# Mutating a nanobody against a Granulicella tundricola nucleotidyltransferase family protein

An arginine on a helix marked the site, with aspartates from the starting nanobody's CDR1 and CDR2 converging on its positive charge. It belonged to the target, a nucleotidyltransferase family protein from Granulicella tundricola. All structures and binding outcomes here were computed, not measured.

Target sequence: MRKAVRVLAEHGIPSLVVGGYAVQEHGYARFTSDVDIVVPDVAAAMERLSISGFRVNPGSSMTLTDRVSKVEIDLLPGDGAVGPGPLMLPLPAVVSEEPTIATLRTLIEIKLSSYLGSPVSRLRDLADVIELIKANDLDESFALHEAVAGKFIEVLRDMRAEGNRSK

Starting nanobody (VHH): QVQLVESGGGLVQAGGSLRLSCAASGYTSGIDTMGWFRQAPGKEREGVAAMDLIVGLTLYADSVKGRFTISRDKGKNTVYLQMDSLKPEDTATYYCAALTRTSFVSDKYHWGQGTQVTVSS

Modelled complex:
Amino acid sequence: MRKAVRVLAEHGIPSLVVGGYAVQEHGYARFTSDVDIVVPDVAAAMERLSISGFRVNPGSSMTLTDRVSKVEIDLLPGDGAVGPGPLMLPLPAVVSEEPTIATLRTLIEIKLSSYLGSPVSRLRDLADVIELIKANDLDESFALHEAVAGKFIEVLRDMRAEGNRSK
Amino acid sequence: QVQLVESGGGLVQAGGSLRLSCAASGYTSGIDTMGWFRQAPGKEREGVAAMDLIVGLTLYADSVKGRFTISRDKGKNTVYLQMDSLKPEDTATYYCAALTRTSFVSDKYHWGQGTQVTVSS
């Protein structure tokens, strides 16, 4: 991860870390083998990384592998859709050699958007939101974009029902 | 790389029960979610039930809630679909699916061959 962020910063490319590493930074430790990085221009970032110790994964326009560590990097388009869900990925503006991690609000928003767009295939994103709620003691006062706020309230309600009985 | 084998399909009268099984083999260490989809003739494939294998979160289609239950063997990559109170509209080919790696921009499905469930009225 740090190598990819540093290469992007050296070429003046803003970046924002999302996905499993951002989940860990907000207090839910789970295994993740992939690094998800939002950039303004995926093609430009792919080109710069591909000449800086990363291999473009066969048949992919968005995924590279570190030739040494074998860590996979998924590049995501800023202002791009989060699957068929209602929200767009944020456009990163920070150029930094230190990883810029998505805020808890942003992370929960994009995961709920992803889940709403394809609930069966994105069930892990909902599972992550539930664990982030627990790790950060979130309640109804936690402000979210209106397109996902209703789902967030529903999740909180379901979690309380689960706490009162077995499933 | 990943192979999924479904079993347990068959013919049953309305109101009856069936239990489907899906065993995953091959490279299974990256499987994070397993689930069941179904497809009736002339219809699109639809999600029926799914389970996140990390924390055990489950999801059901509204049409099967309260009648179908997804479960798994602890420590195995085998999931089950218990189907109770079956209706003729549940008639379909049922497919097991596994997701081995997911990102916000792509889903990687591995599909089984399918098992037929026929519910007679």

Numbering ran sequentially along each chain, without an antibody scheme. Binder Asp32 and Asp52 formed salt bridges with that arginine, Arg124. Binder Leu57 and Leu59 lay along the neighbouring hydrophobic helix surface, while Phe104 of CDR3 reached a pocket that included target Val18, Leu76 and Ile110. Each candidate was made from, and compared with, the best design so far, called the working design.

## L57N

L57N rendered the binder far less potent in predicted binding. In CDR2, Leu57 had covered target Leu123, Leu126, Ala127 and Ile130, and with asparagine no reliable complex emerged. A polar amide probably suited this greasy patch poorly, so leucine stayed.

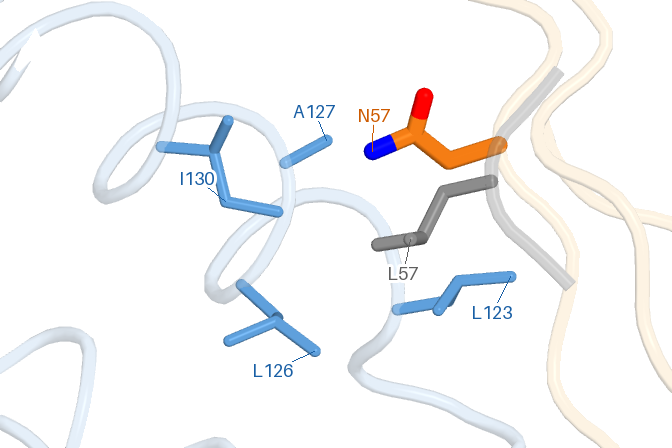
L57N beside target Leu123, Leu126, Ala127 and Ile130, with the old side chain gray, the new one orange and target residues blue. The close-ups each come from a single predicted structure, whose polar contacts are dashed; the discussion ignores those that don't recur across predictions.

## F104L

The F104L substitution was neutral for predicted affinity and was not kept. Leucine still reached target Val18 and Leu76 but gave up the ring's contacts with Val82, Ile110, Lys111 and Ser114. Partly filling the pocket apparently sufficed.

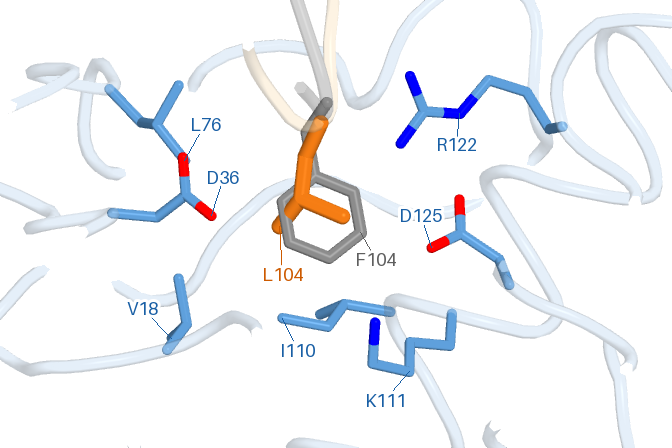
F104L among target Val18, Leu76, Ile110 and Lys111.

## T33S+R101K+S106D

With T33S+R101K+S106D, modelled binding held steady. Binder Thr33 in CDR1 and Ser106 in CDR3 had only grazed target Val120 and Arg122, respectively, and their replacements made no lasting contact. Binder Arg101 had brushed target Asp34, whereas lysine sat near the like charge of target Arg30. There seemed little to lose, and the set was left behind.

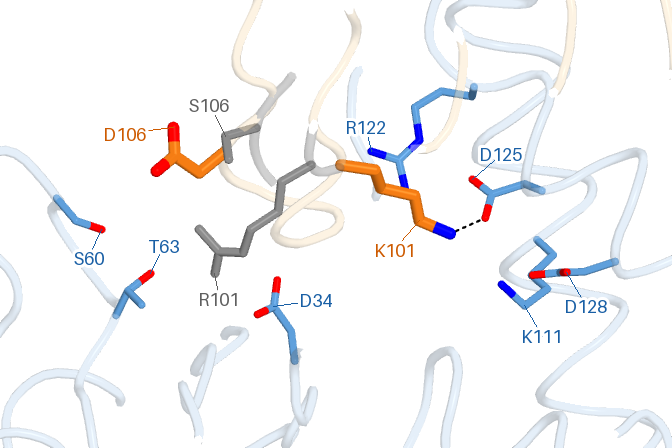
R101K and S106D with target Asp34, Thr63 and Arg122.

## S103W

The S103W variant was predicted to bind less tightly than the working design and was dropped. Ser103 in CDR3 had made a backbone hydrogen bond to target Arg122, but the variant could not be placed with confidence. Since tryptophan offers the same backbone, its bulk was the likelier problem.

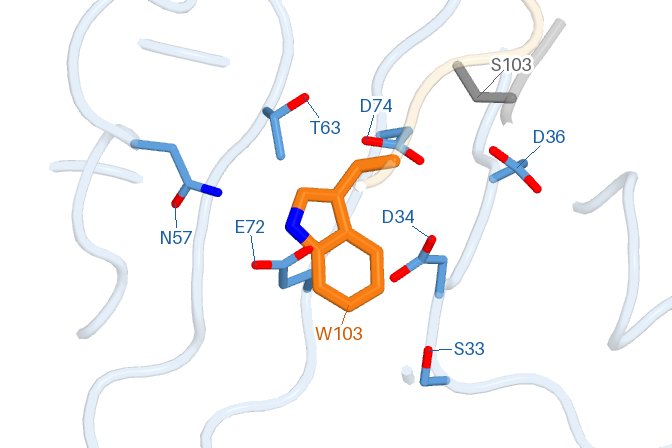
S103W laid onto the earlier design's pose, near target Asp34, Asp36, Glu72 and Asp74.

## L57F

In the L57F variant, the computed association was far weaker than in the working design, and leucine was retained. Its fit against target Leu123, Leu126, Ala127 and Ile130 had given way to an uncertain pose. Phenylalanine is also hydrophobic, which suggested that size and shape mattered too.

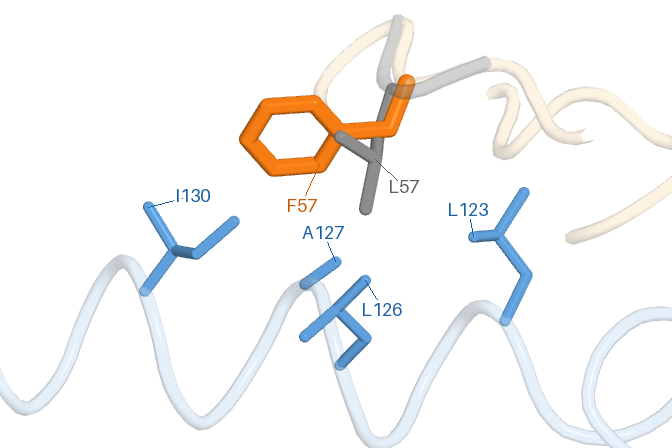
L57F with target Leu123, Leu126, Ala127 and Ile130.

## D32S+L99S+V105W

D32S+L99S+V105W left the binder neither more nor less potent in the prediction and was not adopted. Binder position 32 lost its salt bridge to target Arg124, and position 99 its contact with target Ser121. In CDR3, Trp105 kept target Leu76 and exchanged Met62 for Leu89.

Elsewhere, binder Tyr109 gained a hydrogen bond to target Ser121 as binder Asp107 lost its own. Binder Asp52 picked up target Ala127, while binder Phe104 left target Val82. Gains may have offset losses.

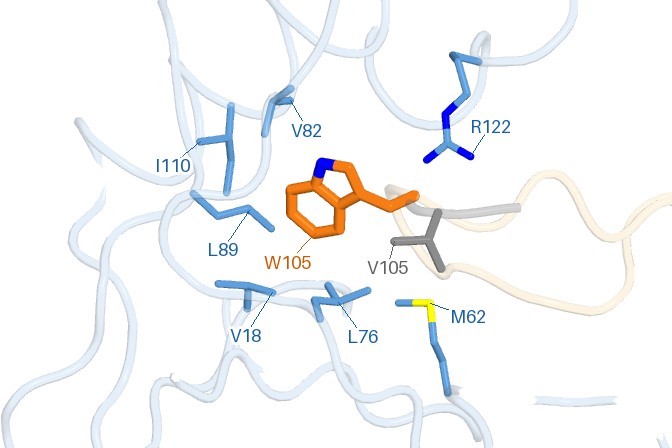
V105W near target Met62, Leu76 and Leu89.

## T102V

The T102V substitution made no clear difference to expected affinity. Valine rested against target Arg122, which the CDR3 threonine had only skimmed. The closer contact brought no evident benefit, and threonine stayed.

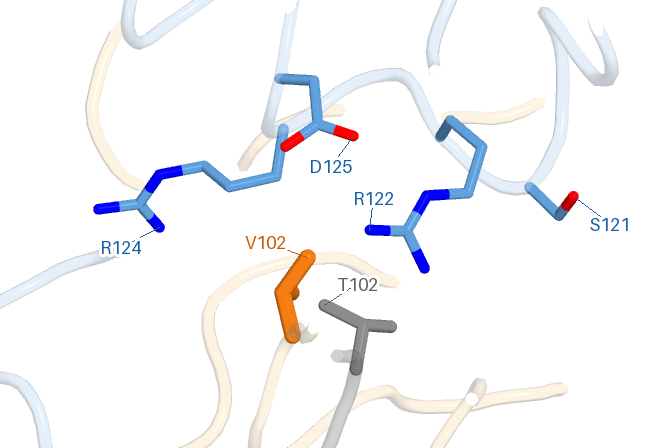
T102V beside target Ser121, Arg122 and Arg124.

## M34F+I54D+S106E

With M34F+I54D+S106E, predicted binding improved, and this candidate became the working design. In CDR2, Ile54 had simply leaned on target Arg124. Aspartate kept that contact, adding a salt bridge to it and a hydrogen bond to target Tyr28. Binder Asp52 also gained contact with target Ala127.

Binder position 34 stayed off the interface, and position 106 still only grazed target Arg122. Placing an acid beside the arginine was a plausible explanation, but no candidate isolated I54D.

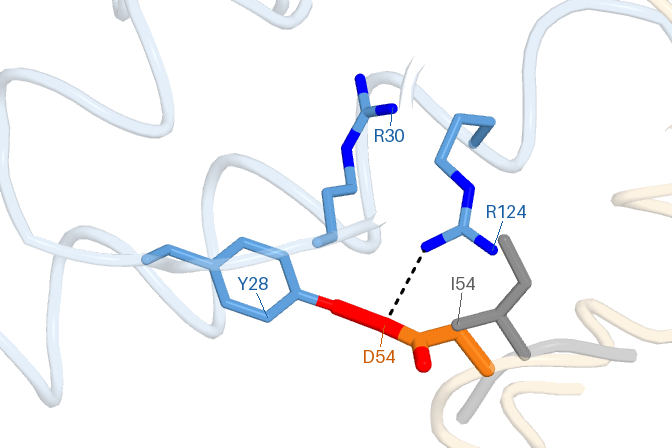
I54D with target Tyr28, Arg30 and Arg124.

## D52G+L57K+L99I

The D52G+L57K+L99I variant was modelled as binding far less tightly than the working design and was discarded. No dependable pose was found. The mutations removed an acid paired with target Arg124, put a charge where binder Leu57 had met the hydrophobic helix, and reshaped a contact with target Ser121. Either CDR2 change could have been costly.

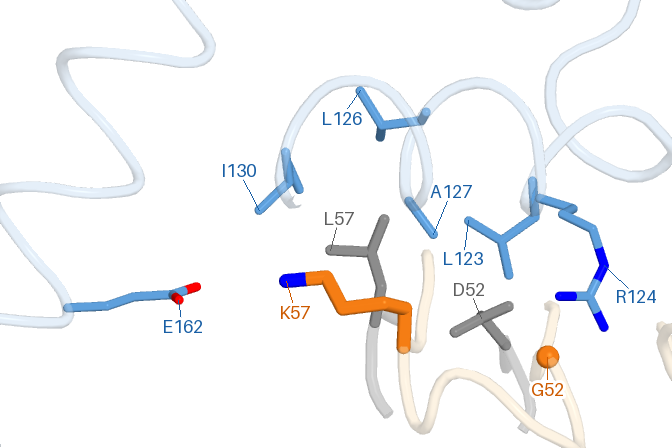
L57K and D52G with target Leu123, Arg124, Ala127 and Ile130.

## L99I

In the L99I variant, the predicted interaction was about as strong as in the working design, which stood unchanged. Isoleucine kept target Ser121 and added Val120, while a salt bridge to target Arg124 passed from binder Asp54 to Asp32. This pointed to the CDR2 mutations as the source of the preceding loss.

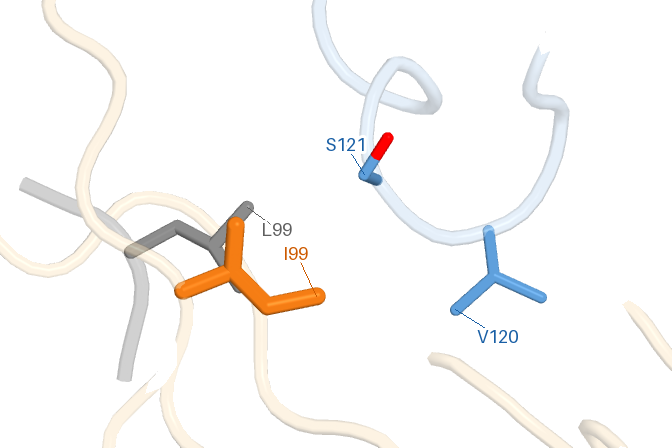
L99I beside target Val120 and Ser121.

## V105M

V105M left predicted binding potency about the same and was not kept. Like tryptophan earlier, methionine held target Leu76 and traded Met62 for Leu89, while binder Phe104 lost target Val82. The position appeared to accept hydrophobic side chains of several sizes.

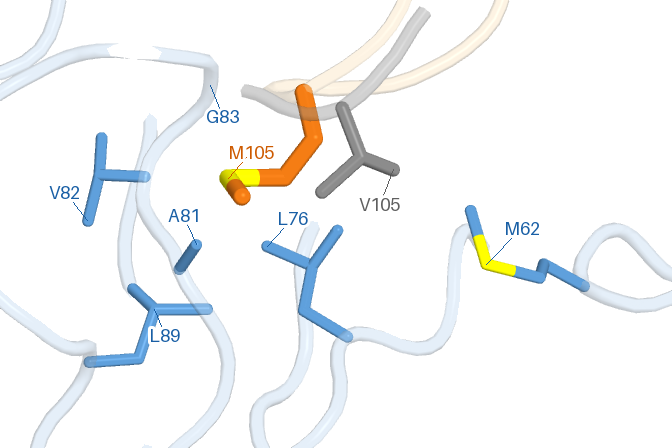
V105M among target Met62, Leu76, Val82 and Leu89.

## D54E

The D54E substitution was neutral for computed affinity, so aspartate stayed. The longer acid still lay against target Arg124 but lost both the salt bridge and the hydrogen bond to target Tyr28. That cast doubt on those bonds as the explanation for the earlier gain.

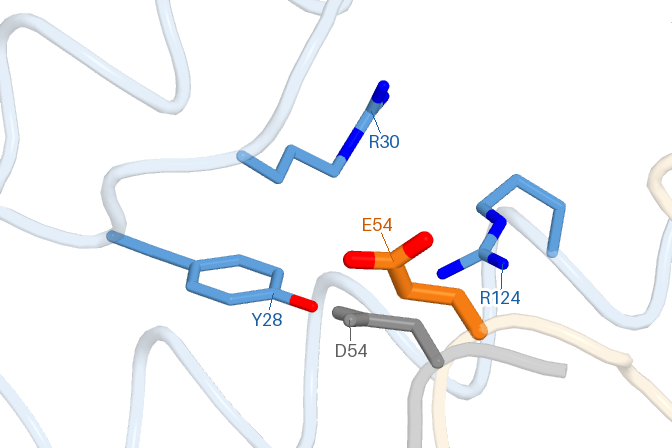
D54E near target Tyr28, Arg30 and Arg124.

## A50W

With A50W, modelled binding weakened sharply, and the mutation was rejected. Ala50 in CDR2 had lightly touched target Val120 and Leu123, whereas the variant had no trustworthy pose. There was probably room for a methyl group but not an indole ring.

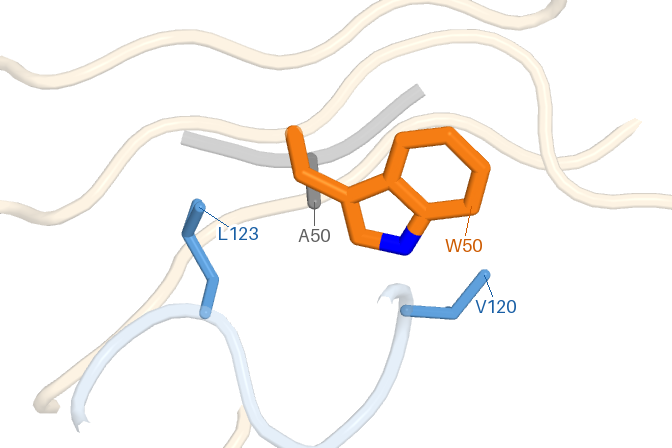
A50W beside target Val120 and Leu123.

## D107A

The D107A variant was expected to bind about as tightly as the working design and was set aside. In CDR3, alanine gave up a hydrogen bond to target Ser121 and a salt bridge to Arg122. Binder Asp54 also lost its bridge to target Arg124. Such polar pairs may yield little net benefit because water competes for both partners.

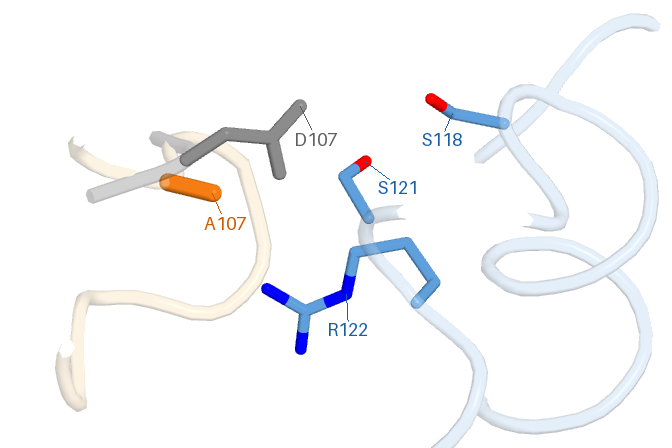
D107A with target Ser118, Ser121 and Arg122.

## F104Y

In the F104Y variant, predicted binding was about as strong as in the working design. Tyrosine kept the pocket contacts except target Ser114 and added hydrogen bonds to target Lys111 and the Gly19 backbone. Binder Asp32 gained a backbone hydrogen bond to target Arg124, and binder Ala50 settled against target Val120. The cost of burying a hydroxyl may have cancelled these gains, and phenylalanine stayed.

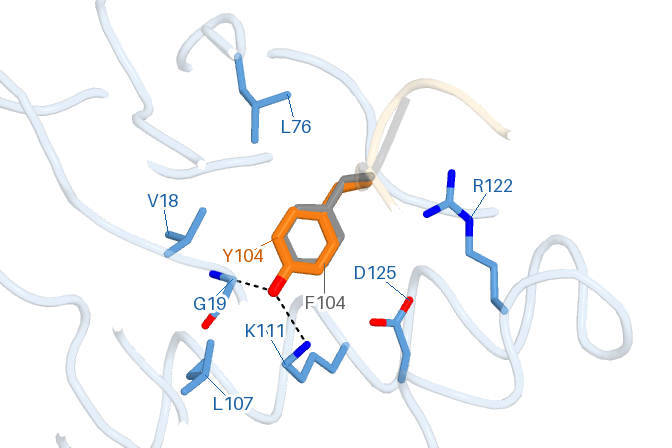
F104Y among target Val18, Gly19, Leu76 and Lys111.

## L57F+L99F+D107Y

L57F+L99F+D107Y made the binder far less potent in predicted binding and was dropped. Aromatic rings replaced side chains that had met the target's hydrophobic helix patch, Ser121 and Arg122, and no convincing complex resulted. L57F had been very damaging alone and could have accounted for the loss.

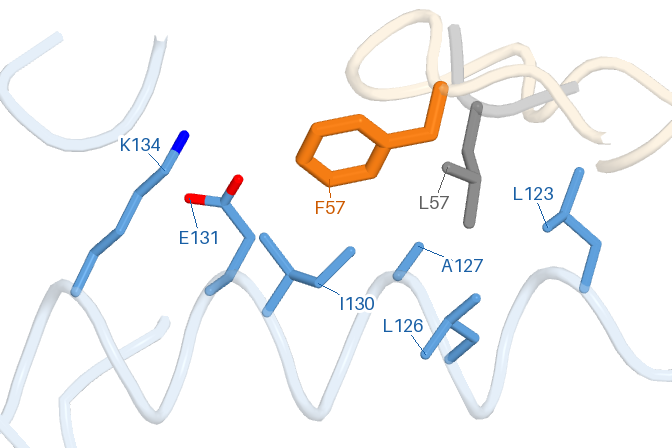
L57F near target Leu123, Leu126, Ala127 and Ile130.

## V55T

The V55T substitution enhanced predicted affinity and entered the working design. Both side chains at this CDR2 position rested on target Glu131, and binder Asp54 lost its salt bridge to target Arg124. A hydroxyl might suit an acidic neighbour better than a methyl does, but the contacts did not explain the gain.

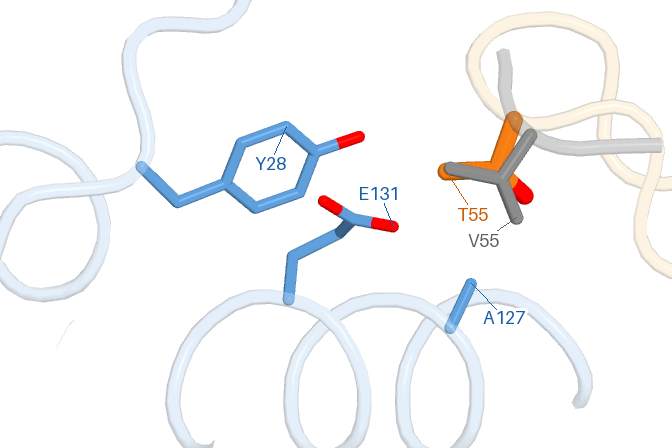
V55T with target Tyr28, Ala127 and Glu131.

## L99N

With L99N, computed binding improved, and the mutation was kept. Asparagine only brushed target Ser121, where leucine had packed, and binder Phe104 lost target Val82. However, hydrogen bonds appeared from binder Arg101 to target Thr63 and from binder Ser103 to target Asp74, with a backbone bond between binder Asp32 and target Arg124. Asparagine may have let CDR3 settle differently. Isoleucine had not helped here, nor had serine in a combined candidate, so polarity alone was a doubtful explanation.

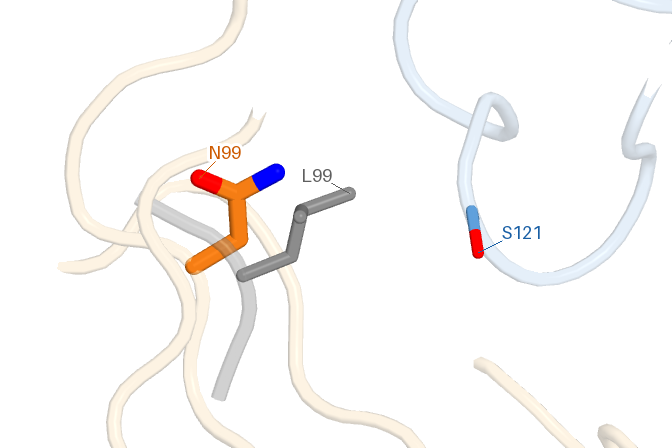
L99N beside target Ser121.

## M34F+I54D+V55T+L99N+S106E

The best design carried these five mutations. It was predicted to bind far better than the starting nanobody, with a confidently modelled interface.

Final sequence: QVQLVESGGGLVQAGGSLRLSCAASGYTSGIDTFGWFRQAPGKEREGVAAMDLDTGLTLYADSVKGRFTISRDKGKNTVYLQMDSLKPEDTATYYCAANTRTSFVEDKYHWGQGTQVTVSS

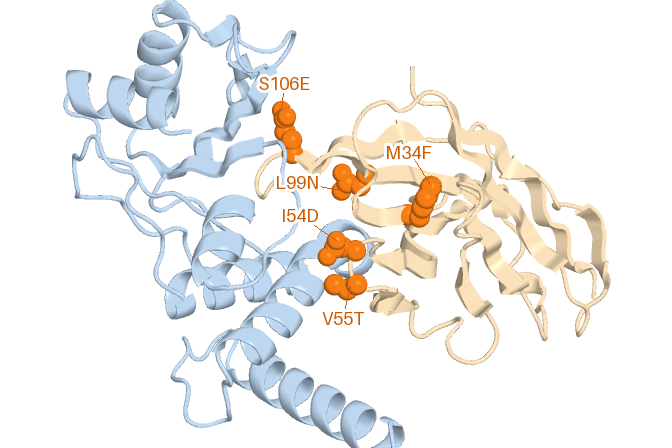
The final complex, with the target pale blue, the binder pale orange and side chains that differ from the start as orange spheres.

## What the predictions favored

The clearest preference was for leucine at binder position 57, against target Leu123, Leu126, Ala127 and Ile130. Binder Phe37, Leu59 and a small Ala50 extended that hydrophobic surface over target Val120. Around it, the favored design placed binder Asp32 and Asp52 against target Arg124, binder Asp54 by target Tyr28, and binder Thr55 by target Glu131.

In CDR3, the predictions favored Asn99 and a small residue at 103. Binder Arg101 and Ser103 ended up facing the target's acidic cluster of Asp34, Asp36, Glu72 and Asp74. Binder positions 104 and 105 accepted various largely hydrophobic side chains, and the salt bridge from 107 appeared dispensable.

The changes to avoid were polar or aromatic replacements at binder position 57 and tryptophan at 50 or 103. Extra contacts alone did not reliably improve predicted binding.